The target was a bacterial peptidyl-prolyl cis-trans isomerase.

Target sequence: MLKTITAAAVLLFASQAVAADLKIEDLEVGTGATATPGSTVTVDYTGWLEDGTKFDSSLDRNDPFTFQLGAGRVIKGWDQGIEGMKEGGVRKLTIPPEMAYGNRAVGGGLIPANSTLIFEVELHDVDK

Starting nanobody, numbered sequentially along the chain: QVQLVEYGGGSVQAGGYLRLSCVASGSTGVLYYVGWYRQAPGKERELVASIYRGGIIEYADSVKGRFTISRDNAKNTVYLQMNSLKPEDTAVYYCAALKPILETTYYWGQGTQVTVSS

A model of the two together, with the target as the first chain:
Amino acid sequence: MLKTITAAAVLLFASQAVAADLKIEDLEVGTGATATPGSTVTVDYTGWLEDGTKFDSSLDRNDPFTFQLGAGRVIKGWDQGIEGMKEGGVRKLTIPPEMAYGNRAVGGGLIPANSTLIFEVELHDVDK
Amino acid sequence: QVQLVEYGGGSVQAGGYLRLSCVASGSTGVLYYVGWYRQAPGKERELVASIYRGGIIEYADSVKGRFTISRDNAKNTVYLQMNSLKPEDTAVYYCAALKPILETTYYWGQGTQVTVSS
Repeated sequence: MLKTITAAAVLLFASQAVAADLKIEDLEVGTGATATPGSTVTVDYTGWLEDGTKFDSSLDRNDPFTFQLGAGRVIKGWDQGIEGMKEGGVRKLTIPPEMAYGNRAVGGGLIPANSTLIFEVELHDVDK
Repeated sequence: QVQLVEYGGGSVQAGGYLRLSCVASGSTGVLYYVGWYRQAPGKERELVASIYRGGIIEYADSVKGRFTISRDNAKNTVYLQMNSLKPEDTAVYYCAALKPILETTYYWGQGTQVTVSS
């Protein structure tokens, strides 16, 4: 007596949670010095939530922001997303929560937990 | 680049008052966050009061009703008015700031001593 055993191949697809990646869009490619890790860079920026809510802008304060690139002084998406910009360049950065503030709300709730952040960054100066 | 200097510390009798100032330099804009912290001998540094650029203010429970944080944007200065001082308020007081929201490392002042004697 032959028993037909239907072996259902259980395809165990491990549901890999695909982490959203940092999205970098050059809106203008600069012609000057290149921002590399360790450089001191000066930028203007504006930041929004995905719904278009502006949460910060150096332009509103007329106060360009200077920091050391790649030193962990800023959110990870900035350290990675500004690397390789040239002076005079403009980038749009779409930063997933994992490279920003993760599951923390910040700014007294101005940036909710698990927010994707959108920045436009203009690189004015690189001082190595 | 942002430099913070605290002023106004000193010795005072219990029930007295002091006003601390945190003066920021190296920035022409309003700081996103300024917090007052304190550290008593043998204790961890703790938040006392904070103010955000948008005007949200927070206080530790131990100082509510006695301390008031305020900001003068024209002078780039944040004040801590400390009333009804108790010996338990004795500590080194530090201000800390973030210039834009996206910074992850605070700028710290060097601290000012507050001593409240009974």

All structures were modeled, so every binding effect should be read as a prediction.

The first design carried T104->Y in CDR3, where the threonine hydrogen-bonded to the backbone of target G72 and R73 and packed against V74 and I75. With T104->Y in place, predicted binding was weaker than for the starting template. No reliable pose emerged; a ring may be too bulky so near the target backbone.

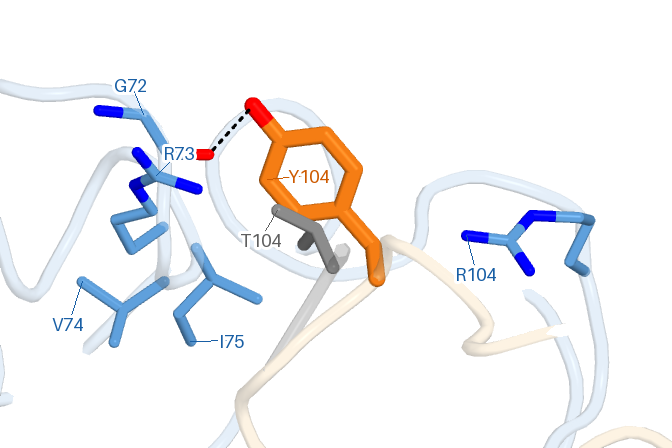
T104->Y near target G72 to I75, with the old side chain gray, the new one orange and target residues blue. The close-ups each come from a single predicted structure, whose polar contacts are dashed; the text follows the consensus of the predictions, so the two can differ.

S27->R replaced a CDR1 serine that only grazed target D63. Once it was in the sequence, predicted affinity was lower. The binder could not be placed confidently, and so faint an original contact does not explain why.

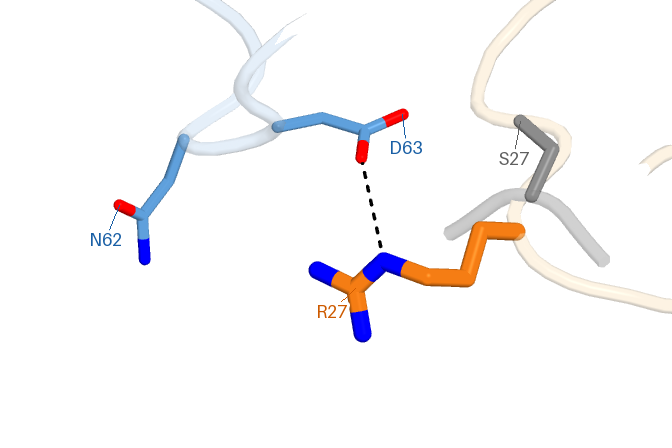
S27->R beside target N62 and D63.

L102->E changed the CDR3 leucine nestled among target Y45, F65, V74, W78 and F119, its backbone hydrogen-bonded to I75 and Y101. When assessed, the binder was predicted to underperform the template. Its pose was uncertain, probably because burying a carboxylate in a hydrophobic pocket is costly.

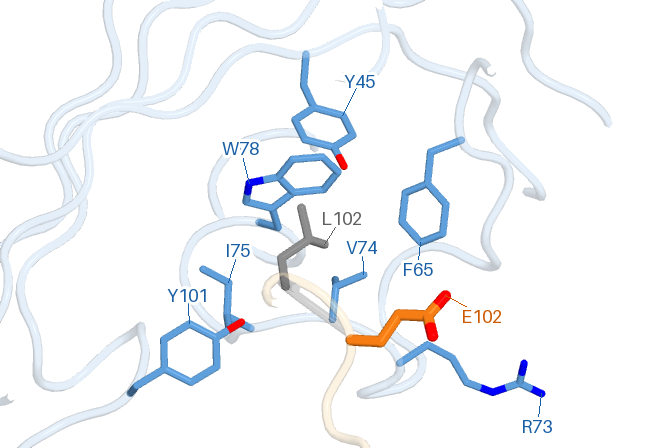
L102->E among target Y45, F65, V74 and W78.

Next door, I101->Y replaced an isoleucine that packed against target F55, D56, V106 and I111 and made a backbone hydrogen bond to target Y101. In the computational screen, it was predicted to weaken binding. No dependable pose was found, and tyrosine may have crowded the site.

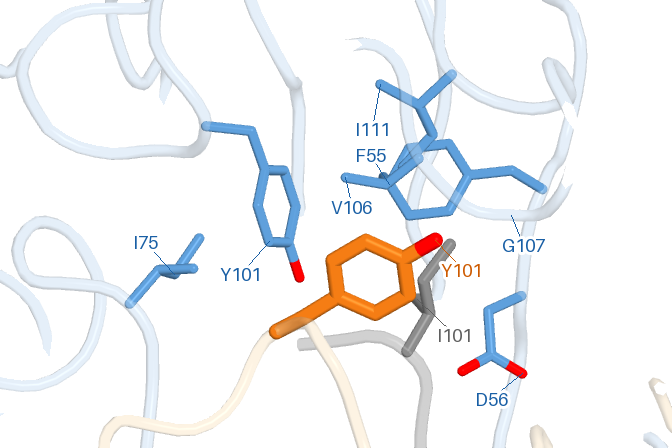
I101->Y laid onto the template's pose, near target F55, D56, V106 and I111.

T105->D altered a CDR3 residue that brushed target G72 and R73. What it did, in the model, was reduce binding. The complex was unresolved, leaving no evidence that the aspartate paired with R73.

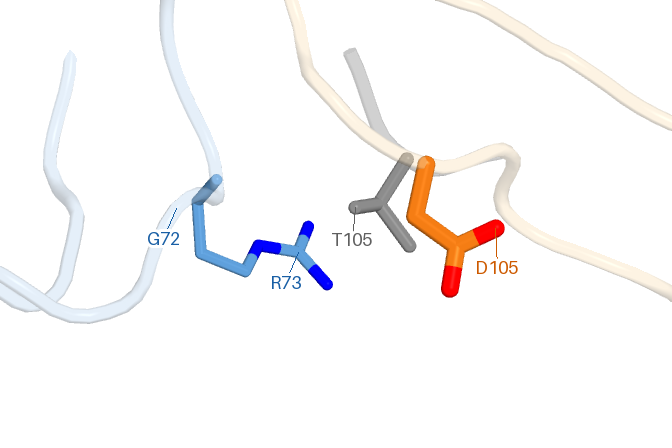
T105->D laid onto the template's pose, beside target G72 and R73.

One design combined V30->Q, I101->N and E103->Q. V30 in CDR1 skimmed target R61, I101 sat in its mostly hydrophobic site, and E103 packed on target F65 and formed a salt bridge with R73. Against the template, this variant lost on predicted affinity. It had no trustworthy pose; lost nonpolar packing or lost charge could each have contributed.

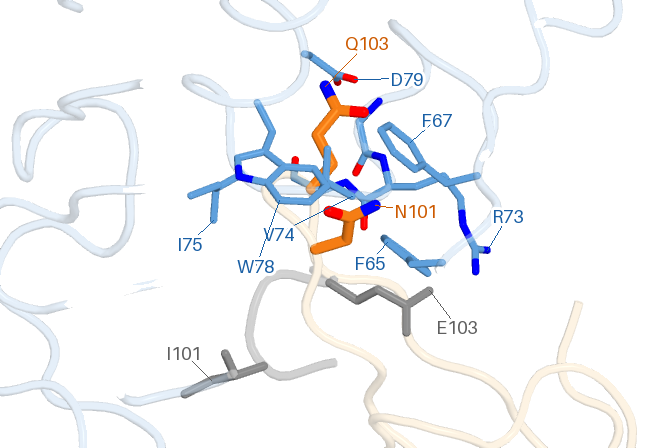
I101->N and E103->Q laid onto the template's pose, with target F65, R73 and W78.

L102->M changed the leucine in the target's aromatic pocket. With methionine in place, predicted binding was stronger, and this design became the template. M102 kept the backbone hydrogen bonds and packed against target Y45, F65, V74, I75 and W78, while binder I101 lost contact with D56. A flexible nonpolar chain may have fitted the pocket better.

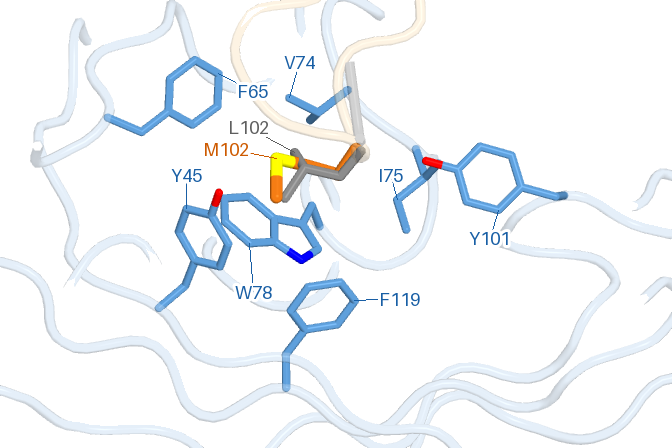
L102->M among target Y45, F65, I75 and W78.

V30->R replaced the valine at the fringe of target R61. Once it was in the sequence, predicted affinity was far lower. No convincing pose emerged, and the valine's marginal contact says little about the cause.

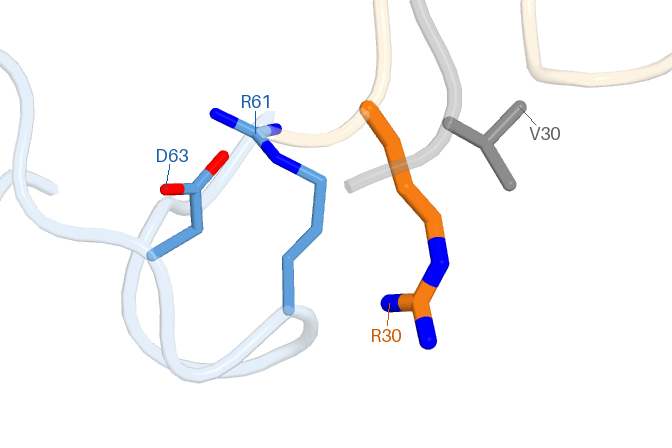
V30->R near target R61 and D63.

K99->Y, M102->F and E103->S came together in CDR3. K99 formed a salt bridge with target D63, M102 filled the pocket, and E103 rested on target F65. On assessment, the binder was predicted to fall far short of the template. It could not be placed reliably; the lost salt bridge and a rigid ring in the pocket were both plausible causes.

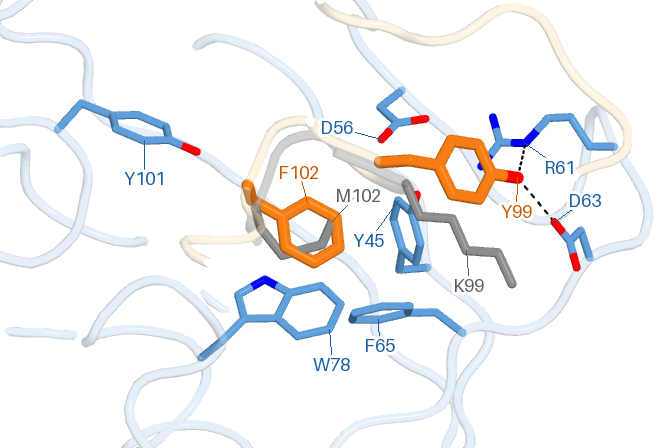
M102->F and K99->Y with target Y45, D63, F65 and W78.

I101->K, E103->D and T105->Y changed residues that touched, respectively, the target's F55, V106 and I111 patch, F65, and the edge of G72 and R73. The screen predicted much weaker binding. The pose was uncertain. Lysine probably suited the nonpolar patch poorly, though its effect was not isolated.

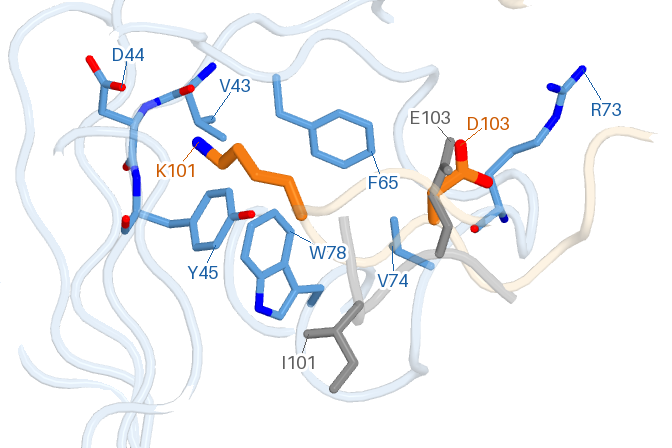
I101->K and E103->D laid onto the template's pose, near target Y45, F65 and R73.

P100->V replaced a CDR3 proline that packed against target Y45 and F65. What it did was boost predicted binding greatly, and it was carried forward. V100 kept only F65, which binder K99 now also touched. Binder M102 lost F65 and V74, and binder I56 lost G108. These contacts do not explain the gain; removing proline's constraint may have let the loop settle better.

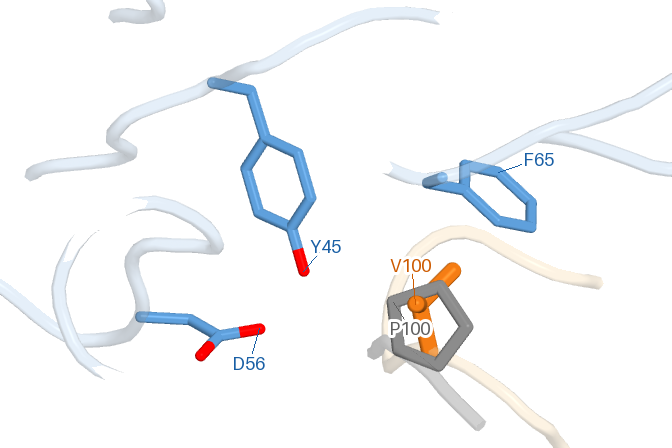
P100->V with target Y45, D56 and F65.

V30->R was then made on this template, where the valine just reached target D63. Against the template, the variant lost on predicted affinity. The arginine also only grazed D63 and formed no salt bridge, so its charge apparently bought nothing.

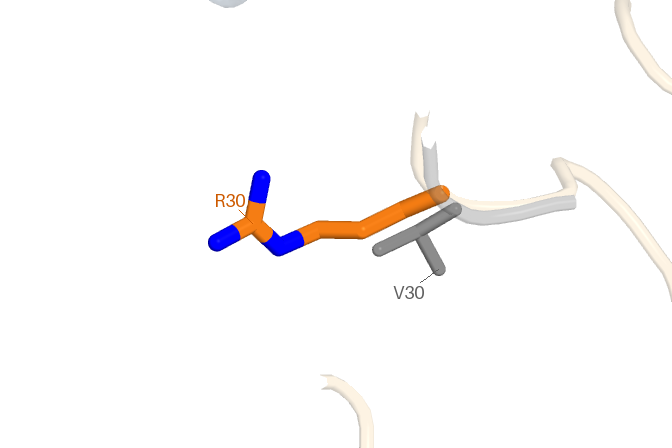
V30->R, with no target residue close enough to be drawn.

Another design combined Y32->F, K99->R and I101->P. Y32 in CDR1 lightly touched target G107, K99 contacted target D63 and F65, and I101 lay against target F55, V106 and I111. With all three in place, predicted binding was stronger, making this the template. F32 packed against target V106, G107 and L110. R99 kept F65 and traded the salt bridge for a hydrogen bond to the T66 backbone. P101 packed on target D56 and retained the backbone bond to Y101, and binder I56 regained G108. Better coverage of the target's V106 to L110 loop may have helped, but no substitution could be credited alone.

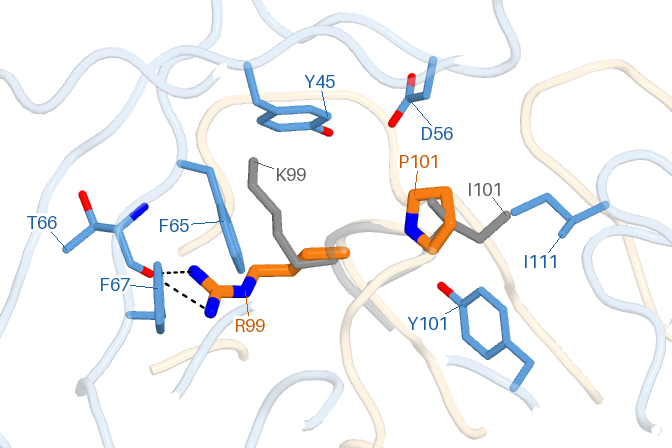
I101->P and K99->R with target D56, F65, T66 and Y101.

T28->R, P101->F and M102->F replaced a CDR1 threonine hydrogen-bonded to target D63, the proline on D56, and the pocket methionine. Once they were in the sequence, predicted affinity was lower. Both phenylalanines packed extensively, F101 reaching target F55, I111, L117 and F119. However, R28 only skimmed target N62 to P64, F102 lacked the backbone bond to target Y101, and binder F32 lost V106. The extra packing seemingly did not repay these losses.

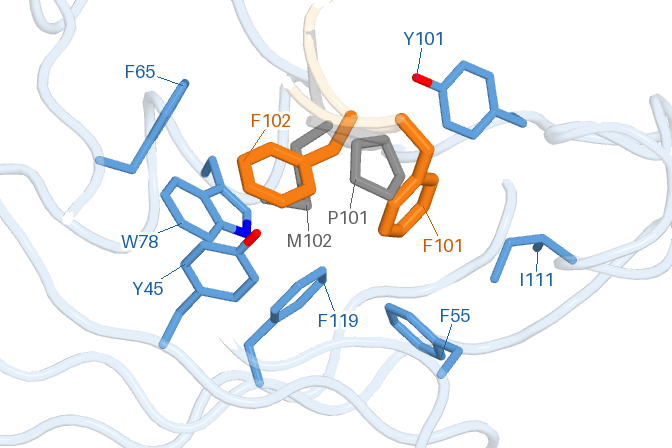
M102->F and P101->F among target Y45, F55, W78 and F119.

F32->L changed the ring lying on target V106, G107 and L110. When assessed, the binder was predicted to underperform the template. L32 held no stable contact and binder I56 lost G108, although binder Y52, P101 and Y107 gained contacts. Leucine probably lacked the reach and flat face to cover this loop.

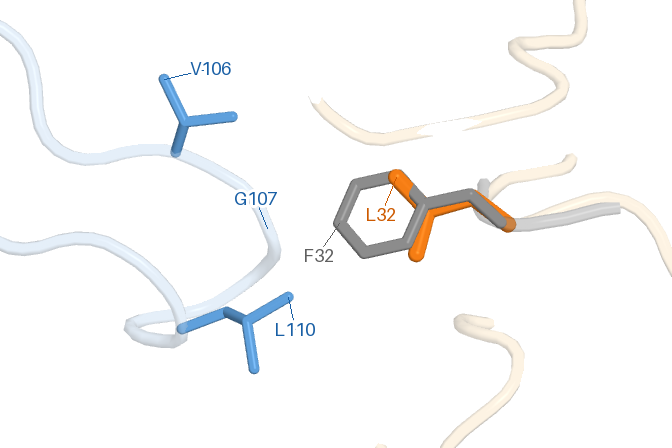
F32->L beside target V106, G107 and L110.

R53->D reversed the charge of a CDR2 residue that formed a salt bridge with target D56 and packed against the like-charged R61. In the screen, it was predicted to weaken binding. D53 made no lasting contact, and binder F32 and Y52 lost L110 and G108 respectively, though binder G29 gained a backbone bond to D63. Pairing with D56 apparently mattered more than relieving repulsion from R61.

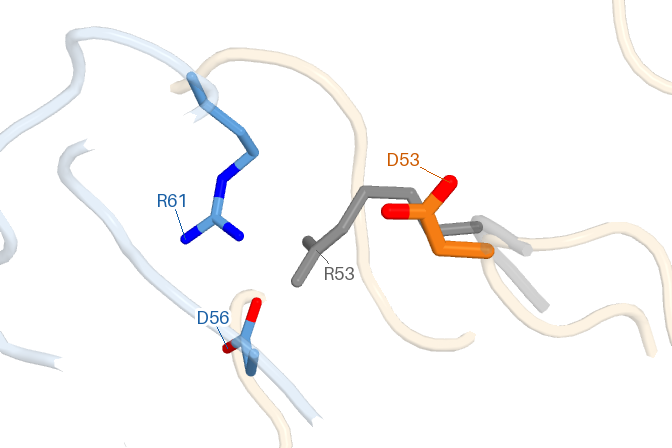
R53->D near target D56 and R61.

F32->L, R99->T and M102->W together altered the contacts with the target's V106 to L110 loop, with F65 and T66, and with the pocket. What they did was sharply reduce predicted binding, leaving no credible pose. F32->L had already been unfavorable alone; threonine may also have been too short and tryptophan too large.

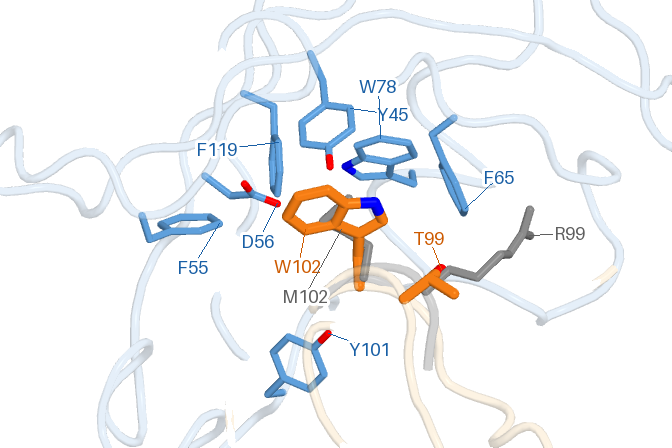
M102->W and R99->T with target Y45, F65, W78 and F119.

Y52->R replaced a CDR2 tyrosine resting on target G107 and G108. Against the template, the variant lost heavily on predicted affinity. R52 touched G107 and L110 but not G108. Binder F32 lost V106 and I56 lost G108, while P101 gained F55. A flat ring probably suited the exposed glycine backbone better than a flexible, charged chain.

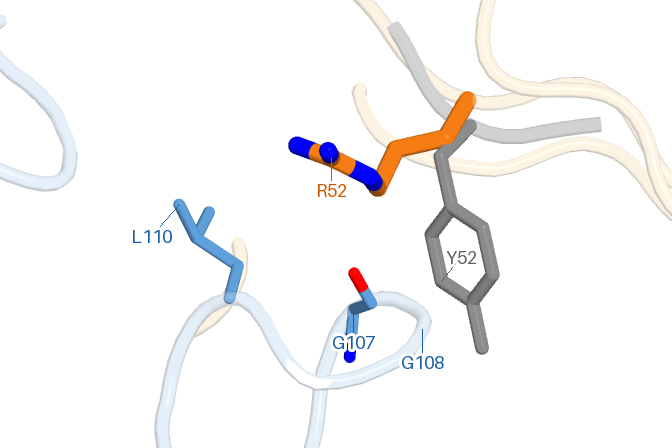
Y52->R beside target G107, G108 and L110.

The best design overall carried Y32->F, K99->R, P100->V, I101->P and L102->M. It had a confidently modeled interface and was predicted to bind far better than the starting nanobody.

Final sequence: QVQLVEYGGGSVQAGGYLRLSCVASGSTGVLFYVGWYRQAPGKERELVASIYRGGIIEYADSVKGRFTISRDNAKNTVYLQMNSLKPEDTAVYYCAALRVPMETTYYWGQGTQVTVSS

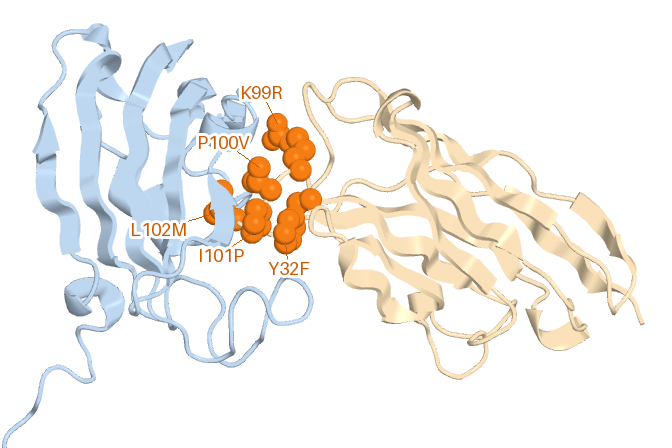
The final complex, with the target pale blue, the binder pale orange and the side chains changed from the start as orange spheres.

The predictions favored an interface centered on CDR3, with a flexible nonpolar side chain at binder position 102, best methionine, in the target's Y45, I75, W78 and F119 pocket. Around it they favored valine at 100 against target F65, a compact nonpolar residue at 101, and threonine at 104 along target G72 to I75, with the loop's backbone hydrogen bonds intact. Arginine at 99 and proline at 101 were supported only as a set with phenylalanine at 32. Outside CDR3, they favored aromatic rings at 32 and 52 on the target's V106 to L110 loop, and arginine at 53 paired with target D56. They disfavored an acid at 53, 102 or 105, arginine at 27, 30 or 52, and tyrosine at 101 or 104. Every design with an aromatic residue at 102 also fared worse, though always alongside other substitutions.